# Fitting a Nanobody to a Charged Helical Surface

How do you grip a surface where oily side chains lie among charged ones? That was the problem posed by this helical site on a DUF86 domain-containing protein. Covering leucines and alanines is generally favorable, but taking water away from the glutamates, lysines and arginines beside them has a price, which a binder must repay with polar partners.

Here was the target: MVRRESIEERLKELDEIIQELFKYKDTSSDALKRDLSQRWIIERGLIAGASIIFDVSDHILSEEFGFFAESYEESLSGLFEKGVISEELYRQIRGLGGFRNILIHRYTGIDPDLVFENFHRGLKVFPRFAREVLAWMEMA

And here was the starting nanobody: QLQLVESGGGLVQAGGSLRLSCTASGSTGVEGWFRQGPGKEREFVAVIYSYVSFTYYVDSVKGRFTISRDNAKNTLYLQMNSLKSEDTAVYYCAARELSSPQYAYWGKGTRVTVSS

This is the structural model for those sequences.
Amino acid sequence: MVRRESIEERLKELDEIIQELFKYKDTSSDALKRDLSQRWIIERGLIAGASIIFDVSDHILSEEFGFFAESYEESLSGLFEKGVISEELYRQIRGLGGFRNILIHRYTGIDPDLVFENFHRGLKVFPRFAREVLAWMEMA
Amino acid sequence: QLQLVESGGGLVQAGGSLRLSCTASGSTGVEGWFRQGPGKEREFVAVIYSYVSFTYYVDSVKGRFTISRDNAKNTLYLQMNSLKSEDTAVYYCAARELSSPQYAYWGKGTRVTVSS
């Protein structure tokens, strides 16, 4: 009841982040090297989107399964093992927590190629996460 | 009070197609189609989550039915292809708020009859 409302509101926030990120879908690694403002927007969007994914994951695991993940990777593997997300999505999304931590703990020196790779992965993975969670909630 | 008005129901031969429309006075972000066949309970058919552009269908209609929305007109559609006699029902447009798991807004229904 309140739990479904919380998940759907967070997924709406995730979609807003995806729409902002999508404005830069045609960017390049070279553009990210040259345009600091664009790179920071993308990095901030990736941080925010990843944070929503982990909030939703931990909420589902605790409320539906009584499972309390102790790490980002445990949150993702838990969702897969409980059947909330598919194996294909799990393979694509694993490691997201490590990347988020790199973005949060570094002010400079983050490799623009790493940002570029994770940006394009995020454009695929973030919407898919939302779709698979909503599909799971419809089956429950 | 959100108002929902269905249209497009009728008589169609098996294998045929029909498009239902639902004109809404606003948007809730979660809108769907339900149906009630003769002597049966109302059942879920399809839903669209317009805030993430996600659609979901009951298994019996997957690949045959398509839900869509025209946001400018606040109009929900159900394109029904390859119709079967078991699709005969009164079809209802419904909507719910993100804050509620219950569909609070319902149209009066439009009848679809599929003849063999």

All structures came from modelling, and all effects on binding were computed from them rather than measured. Residues were numbered sequentially along each chain, without an antibody numbering scheme.

At the outset, the binder's Tyr49, Phe54 and Tyr56 lay along the target stretch from Arg131 to Glu138, while its Tyr51, Val52 and Arg96 faced the stretch from Arg4 to Asp15. A script chose the swaps, and each candidate was built on and compared with the baseline, the best design up to that point.

## The CDR3 loop and the aromatic face

The first candidate swapped binder Ser99 to Gly. The serine had only grazed target Glu5. What the swap did to predicted binding was strengthen it, and this became the baseline. The backbone of Gly99 formed a hydrogen bond to target Glu8, although binder Tyr56 lost its contact with target Ala135. Glycine's flexibility may have let the loop turn its backbone toward the carboxylate.

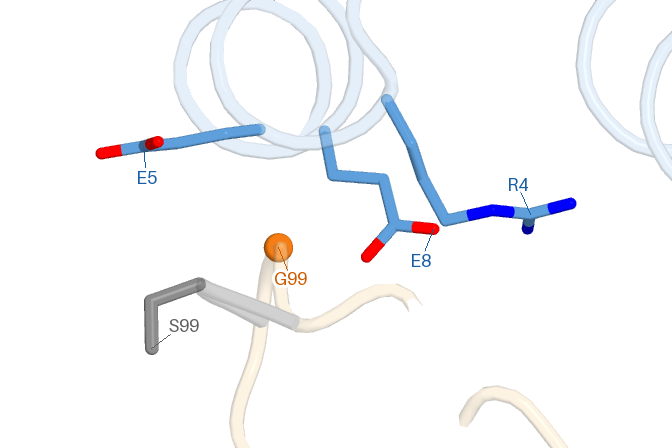
Ser99 to Gly beside target Arg4, Glu5 and Glu8, with the old side chain in gray, the new residue in orange and the target's residues in blue. These views use one predicted model apiece and draw its polar contacts as dashes; the description keeps to bonds found in a majority of the models.

Next came binder Tyr56 to Leu, replacing a ring that rested on target Glu138. Predicted affinity was essentially unaltered, and the baseline stayed. The leucine reached target Ala135 and Glu138. Elsewhere, binder Tyr51 and Tyr103 gained hydrogen bonds while Tyr49 and Phase54 gave up contacts, so the changes may have cancelled out.

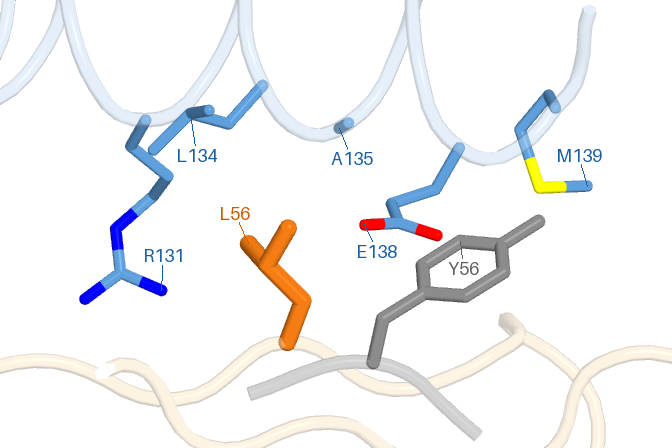
Tyr56 to Leu near target Ala135, Glu138 and Met139.

Binder Leu98 to Pro changed a side chain that lay against target Glu8 and Lys12. In this binder, the swap reduced modelled binding, and the leucine was kept. No reliable pose emerged. Proline has less reach than leucine and restricts the backbone, either of which could have unsettled the loop.

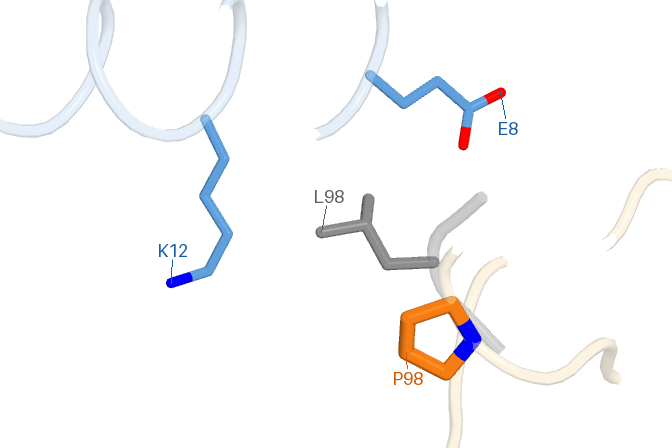
Leu98 to Pro, overlaid on the earlier pose, with target Glu8 and Lys12.

Binder Phe54 to Ile replaced the ring covering target Arg131, Leu134 and Ala135. The computed effect was to leave binding about as it was, so the baseline held. Isoleucine met target Ala130, Arg131 and Leu134, amid gains and losses elsewhere. Apparently a branched hydrocarbon could cover this patch about as well as the ring.

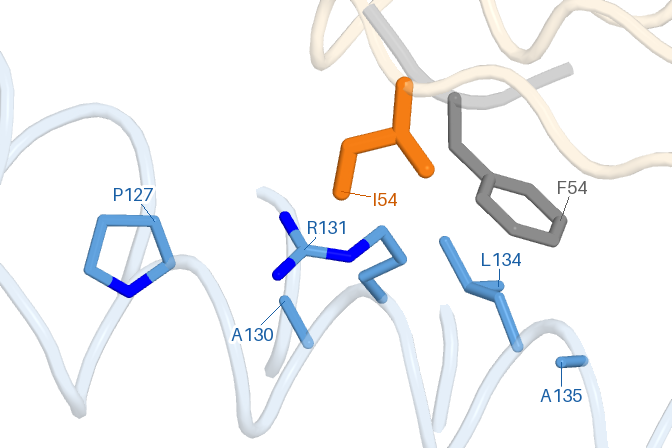
Phe54 to Ile among target Ala130, Arg131, Leu134 and Ala135.

One candidate combined binder Tyr49 to Leu, Tyr51 to Phe and Phe54 to Trp. Tyr49 had hydrogen-bonded to target Arg4 and Glu138 and leaned on Leu134 and Glu138. Tyr51 had touched target Lys12, and Phe54 the patch around target Leu134. Predicted affinity was severely compromised, and the trio was dropped. The binder could not be placed with confidence. Lost hydroxyls or tryptophan's bulk might explain it, but no single swap could be blamed.

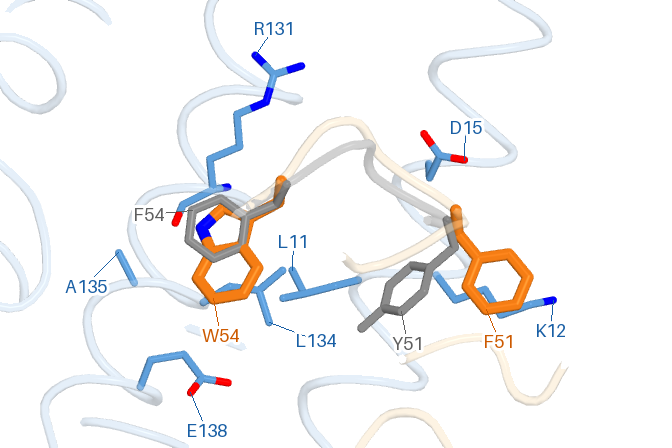
Tyr51 to Phe and Phe54 to Trp, overlaid on the earlier pose, near target Lys12, Asp15, Arg131 and Leu134.

Binder Gly99 to Glu put a side chain where the backbone had bonded to target Glu8. This sharply reduced expected binding, and glycine remained. There was no trustworthy pose to inspect, but a new carboxylate would probably have been repelled by target Glu5, Glu8 and Glu9.

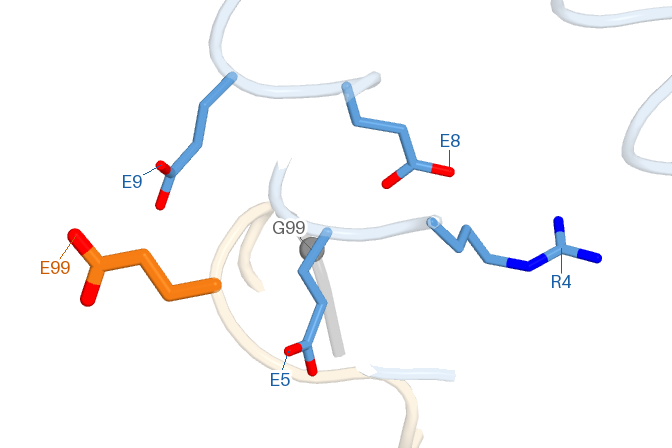
Gly99 to Glu with target Arg4, Glu5, Glu8 and Glu9.

Binder Phe54 to Gln offered an amide in place of the ring on target Arg131, Leu134 and Ala135. What that did to predicted binding was weaken it, so it was set aside. The binder adopted a different pose, with Gln54 against target Lys12. Taken with the isoleucine result, this suggested that the original arrangement depended on a nonpolar side chain here.

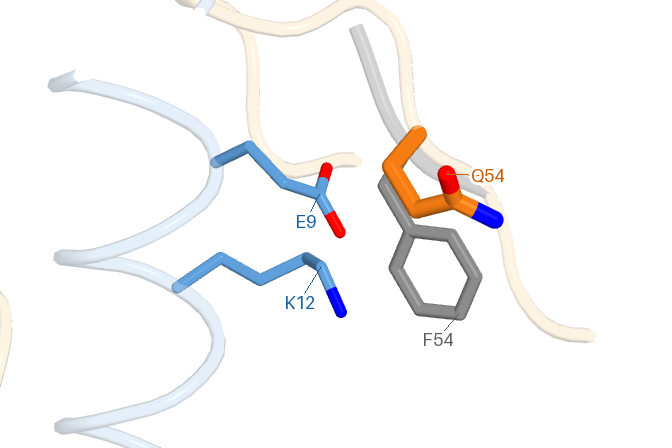
Phe54 to Gln near target Glu9 and Lys12, with the old binder overlaid on the new pose.

## The periphery at CDR1

Binder Gly29 to Phe added a ring at a position with no consistent target contact. Computed affinity was badly compromised, and the baseline stood. No dependable pose was found, and the contacts did not explain the loss. Perhaps the loop needed glycine's small size or backbone freedom to hold its shape.

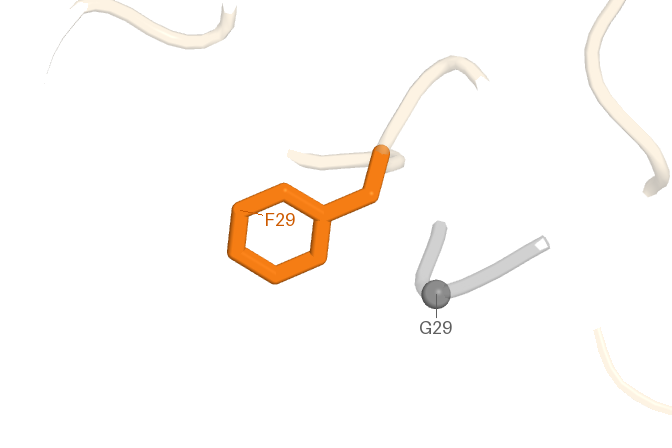
Gly29 to Phe, overlaid on the earlier pose, with no target residue near enough to draw.

## Between the target's helices

Binder Tyr49 to Ile replaced the residue that linked target Arg4 and Glu138 while resting on Leu134. The swap greatly reduced modelled binding and was discarded. The pose was uncertain, but isoleucine lacks both the reach and the hydroxyl that seemed to serve those charged partners.

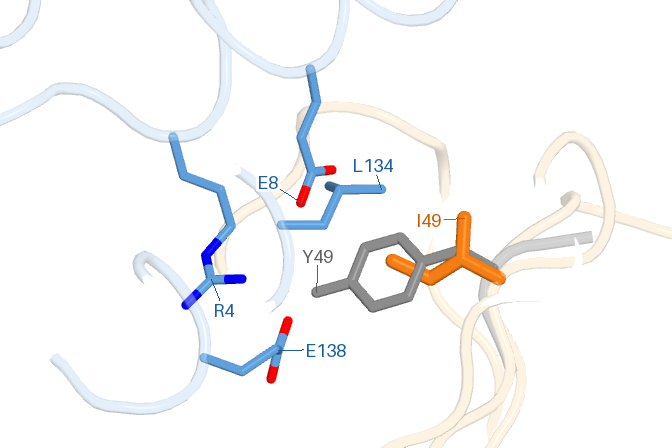
Tyr49 to Ile with target Arg4, Glu8, Leu134 and Glu138.

What about binder Tyr49 to Trp, starting from those same contacts? Its predicted effect was to weaken binding, though less drastically, and tyrosine stayed. The pose changed, putting tryptophan against target Glu8, Leu11, Lys12 and Asp15. The larger ring found a surface to lie on, but apparently could not reproduce tyrosine's hydrogen-bonding geometry.

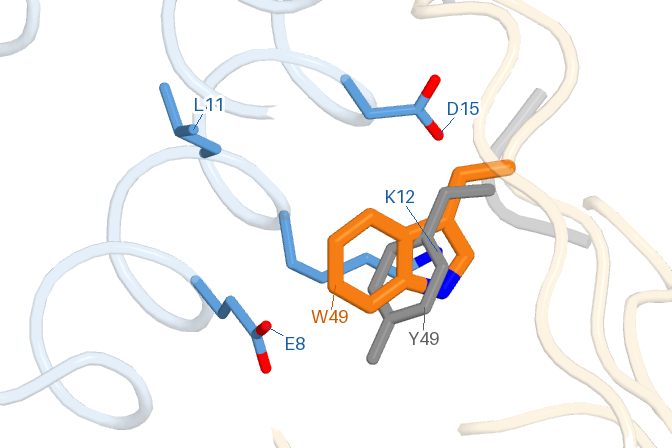
Tyr49 to Trp near target Glu8, Leu11, Lys12 and Asp15, with the old binder overlaid on the new pose.

Another candidate combined binder Tyr51 to Ile, Ser53 to Asp and Glu97 to Gly. Tyr51 had rested on target Lys12, while the other two had no lasting contacts. Predicted affinity was greatly improved, and all three entered the baseline.

Ile51 now nestled against target Leu11, Lys12, Asp15 and Leu134, whereas Asp53 only brushed target Arg131, and Gly97 target Glu8. Binder Tyr49 gained a hydrogen bond to target Glu8, and binder Val52 gained a backbone bond to target Asp15 and contact with Ala130. A compact hydrophobe may have seated the loop more snugly, and aspartate may have complemented the arginine's charge, but their contributions were not separated.

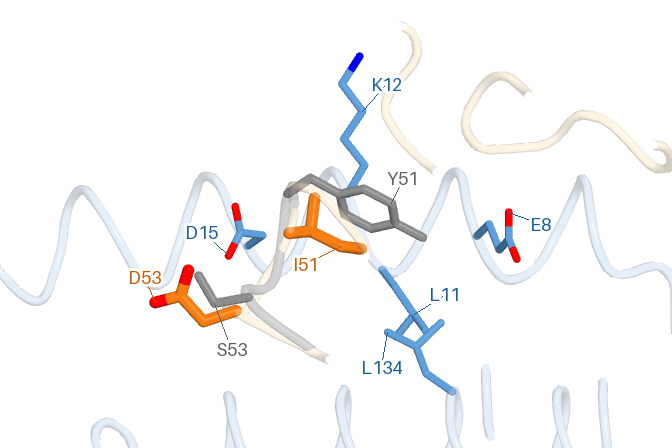
Tyr51 to Ile and Ser53 to Asp, with target Leu11, Lys12, Asp15 and Leu134.

## CDR3 and its neighbors in CDR2

Binder Gly97 to Glu then restored the original residue where glycine had skimmed target Glu8. In this binder, the swap boosted computed binding and was carried into the baseline. Glu97 made no steady contact, and binder Val47 lost its contact with target Glu138, so the interface offered no clear explanation. The result did imply that the preceding gain came from position 51, position 53 or both.

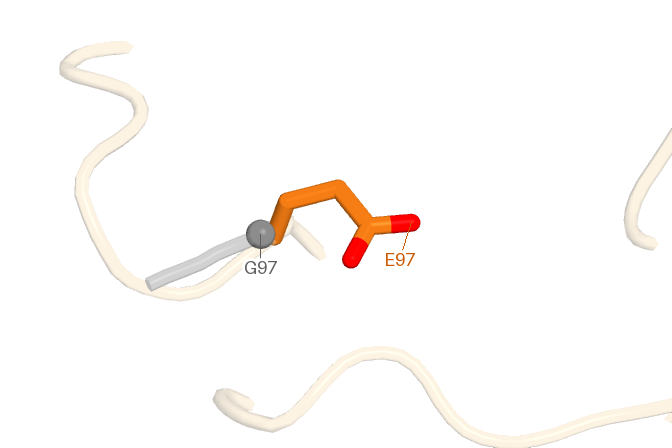
Gly97 to Glu, with no target residue close enough to show.

Binder Asp53 to Gly, Leu98 to Pro and Gly99 to Asn came together. Asp53 had lightly touched target Arg131, Leu98 had lain on target Glu8 and Lys12, and Gly99 had bonded to that same glutamate. What they did to expected binding was weaken it severely, and none was kept. No convincing pose resulted. Proline had already hurt on its own, making it a suspect, though the other swaps could have contributed.

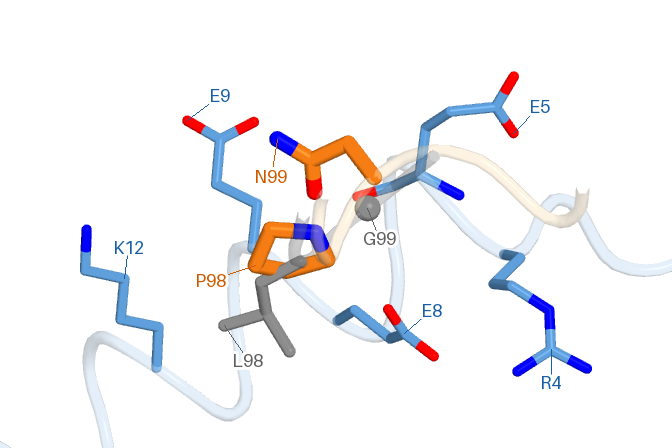
Leu98 to Pro and Gly99 to Asn, overlaid on the earlier pose, near target Glu5, Glu8 and Lys12.

Binder Tyr49 to Thr exchanged one hydroxyl-bearing residue for another. By now the tyrosine hydrogen-bonded to target Arg4, Glu8 and Glu138 and still covered Leu134. Modelled affinity was heavily compromised, leaving the baseline in place. The binder had no reliable placement, and threonine's hydroxyl probably sat too close to the backbone to reach those partners.

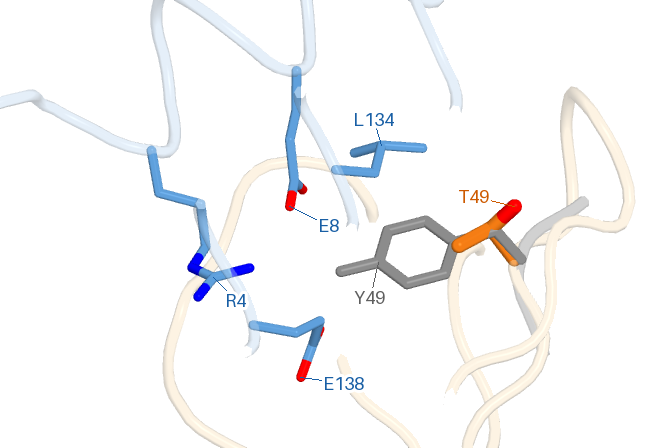
Tyr49 to Thr, overlaid on the earlier pose, with target Arg4, Glu8, Leu134 and Glu138.

Binder Leu98 to Ile moved the branch point of the side chain lying on target Glu8 and Lys12. This did not appreciably alter predicted binding, and leucine stayed. Isoleucine touched the same residues, suggesting that either shape could cover the hydrocarbon stems of those charged side chains.

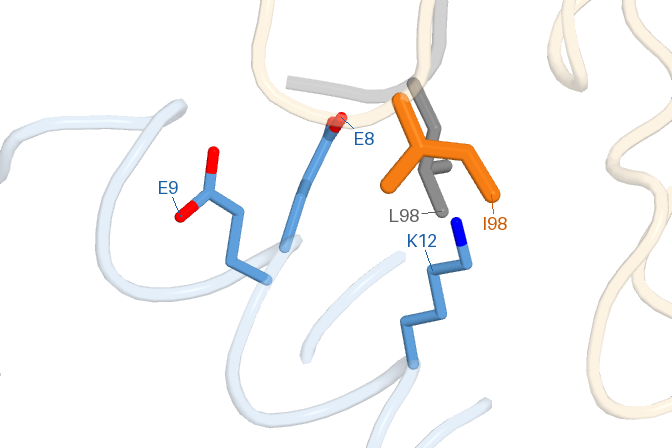
Leu98 to Ile beside target Glu8, Glu9 and Lys12.

Binder Val52 to Asn changed a residue that fitted against target Asp15, Ala130 and Arg131, with backbone hydrogen bonds to Asp15 and Arg131. The computed effect was to weaken binding greatly, so valine was retained. No pose could be trusted. An amide in that snug space may have shed water without finding partners, disturbing the backbone bonds too.

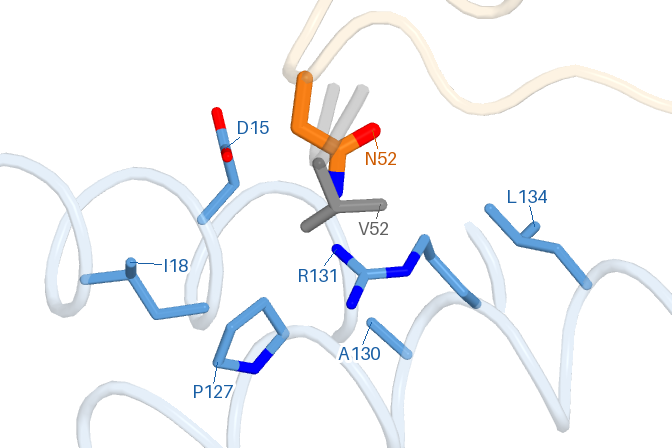
Val52 to Asn, overlaid on the earlier pose, among target Asp15, Ile18, Ala130 and Arg131.

A further candidate carried binder Tyr49 to Asn, Val52 to Asp and Gly99 to Arg. The tyrosine had bonded to target Arg4, Glu8 and Glu138, the valine's backbone to target Asp15 and Arg131, and the glycine's to target Glu8. Expected affinity was deeply compromised, and the baseline held. Modelling gave no credible pose. Losing the ring and placing an acid beside target Asp15 were plausible causes, but the swaps could not be judged separately.

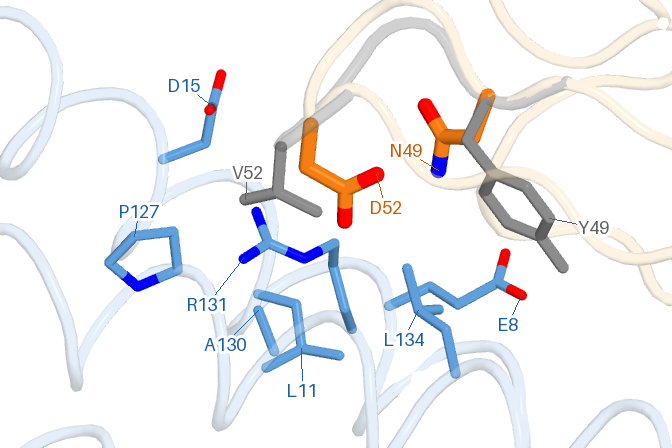
Val52 to Asp and Tyr49 to Asn, overlaid on the earlier pose, near target Glu8, Asp15, Arg131 and Leu134.

Binder Arg96 to Ser removed a positive charge that formed a salt bridge with target Glu8 but also sat near the positive target Arg4. In this binder, the swap strongly reduced predicted binding, and arginine stayed. The pose was unresolved. The salt bridge, or the arginine's support of its own loop, probably outweighed any repulsion.

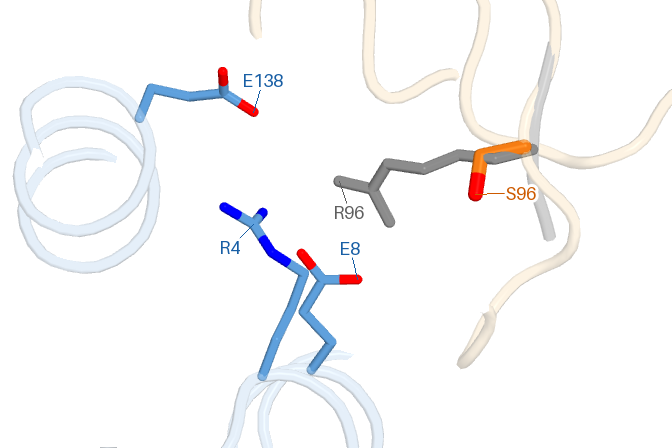
Arg96 to Ser, overlaid on the earlier pose, with target Arg4, Glu8 and Glu138.

## The whole interface

The best design was the candidate that restored Glu97. It differed from the start by Tyr51 to Ile, Ser53 to Asp and Ser99 to Gly, and was predicted to bind far better, with a confidently modelled interface.

Its sequence was: QLQLVESGGGLVQAGGSLRLSCTASGSTGVEGWFRQGPGKEREFVAVIYSIVDFTYYVDSVKGRFTISRDNAKNTLYLQMNSLKSEDTAVYYCAARELGSPQYAYWGKGTRVTVSS

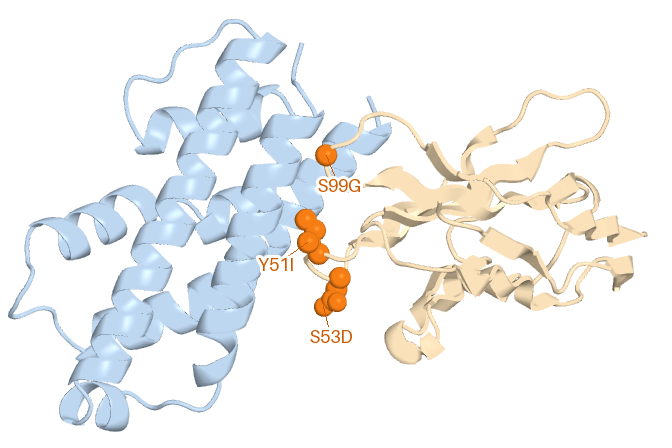
The final complex, with the target in pale blue, the binder in pale orange and side chains that differ from the start as orange spheres.

So what did this target want? The predictions favored a nonpolar center, with binder Ile51 reaching target Leu11 and Leu134, and binder Val52 offering its backbone to target Asp15 and Arg131. They favored tyrosine at binder position 49, where a ring and a hydroxyl served both kinds of surface. Around target Glu8, they favored the binder's Arg96 for a salt bridge and Gly99 for a backbone bond.

Other binder positions allowed a choice of side chain for packing: Phe or Ile at 54, Tyr or Leu at 56, and Leu or Ile at 98. Gly29 and Glu97 were preferred to the alternatives tried despite lacking steady contacts, while the value of Asp53 alone remained unknown.

The predictions argued against replacing the binder's Tyr49 or Arg96, and against polar amides at 52 or 54, proline at 98, an acid at 99 and a bulky ring at 29.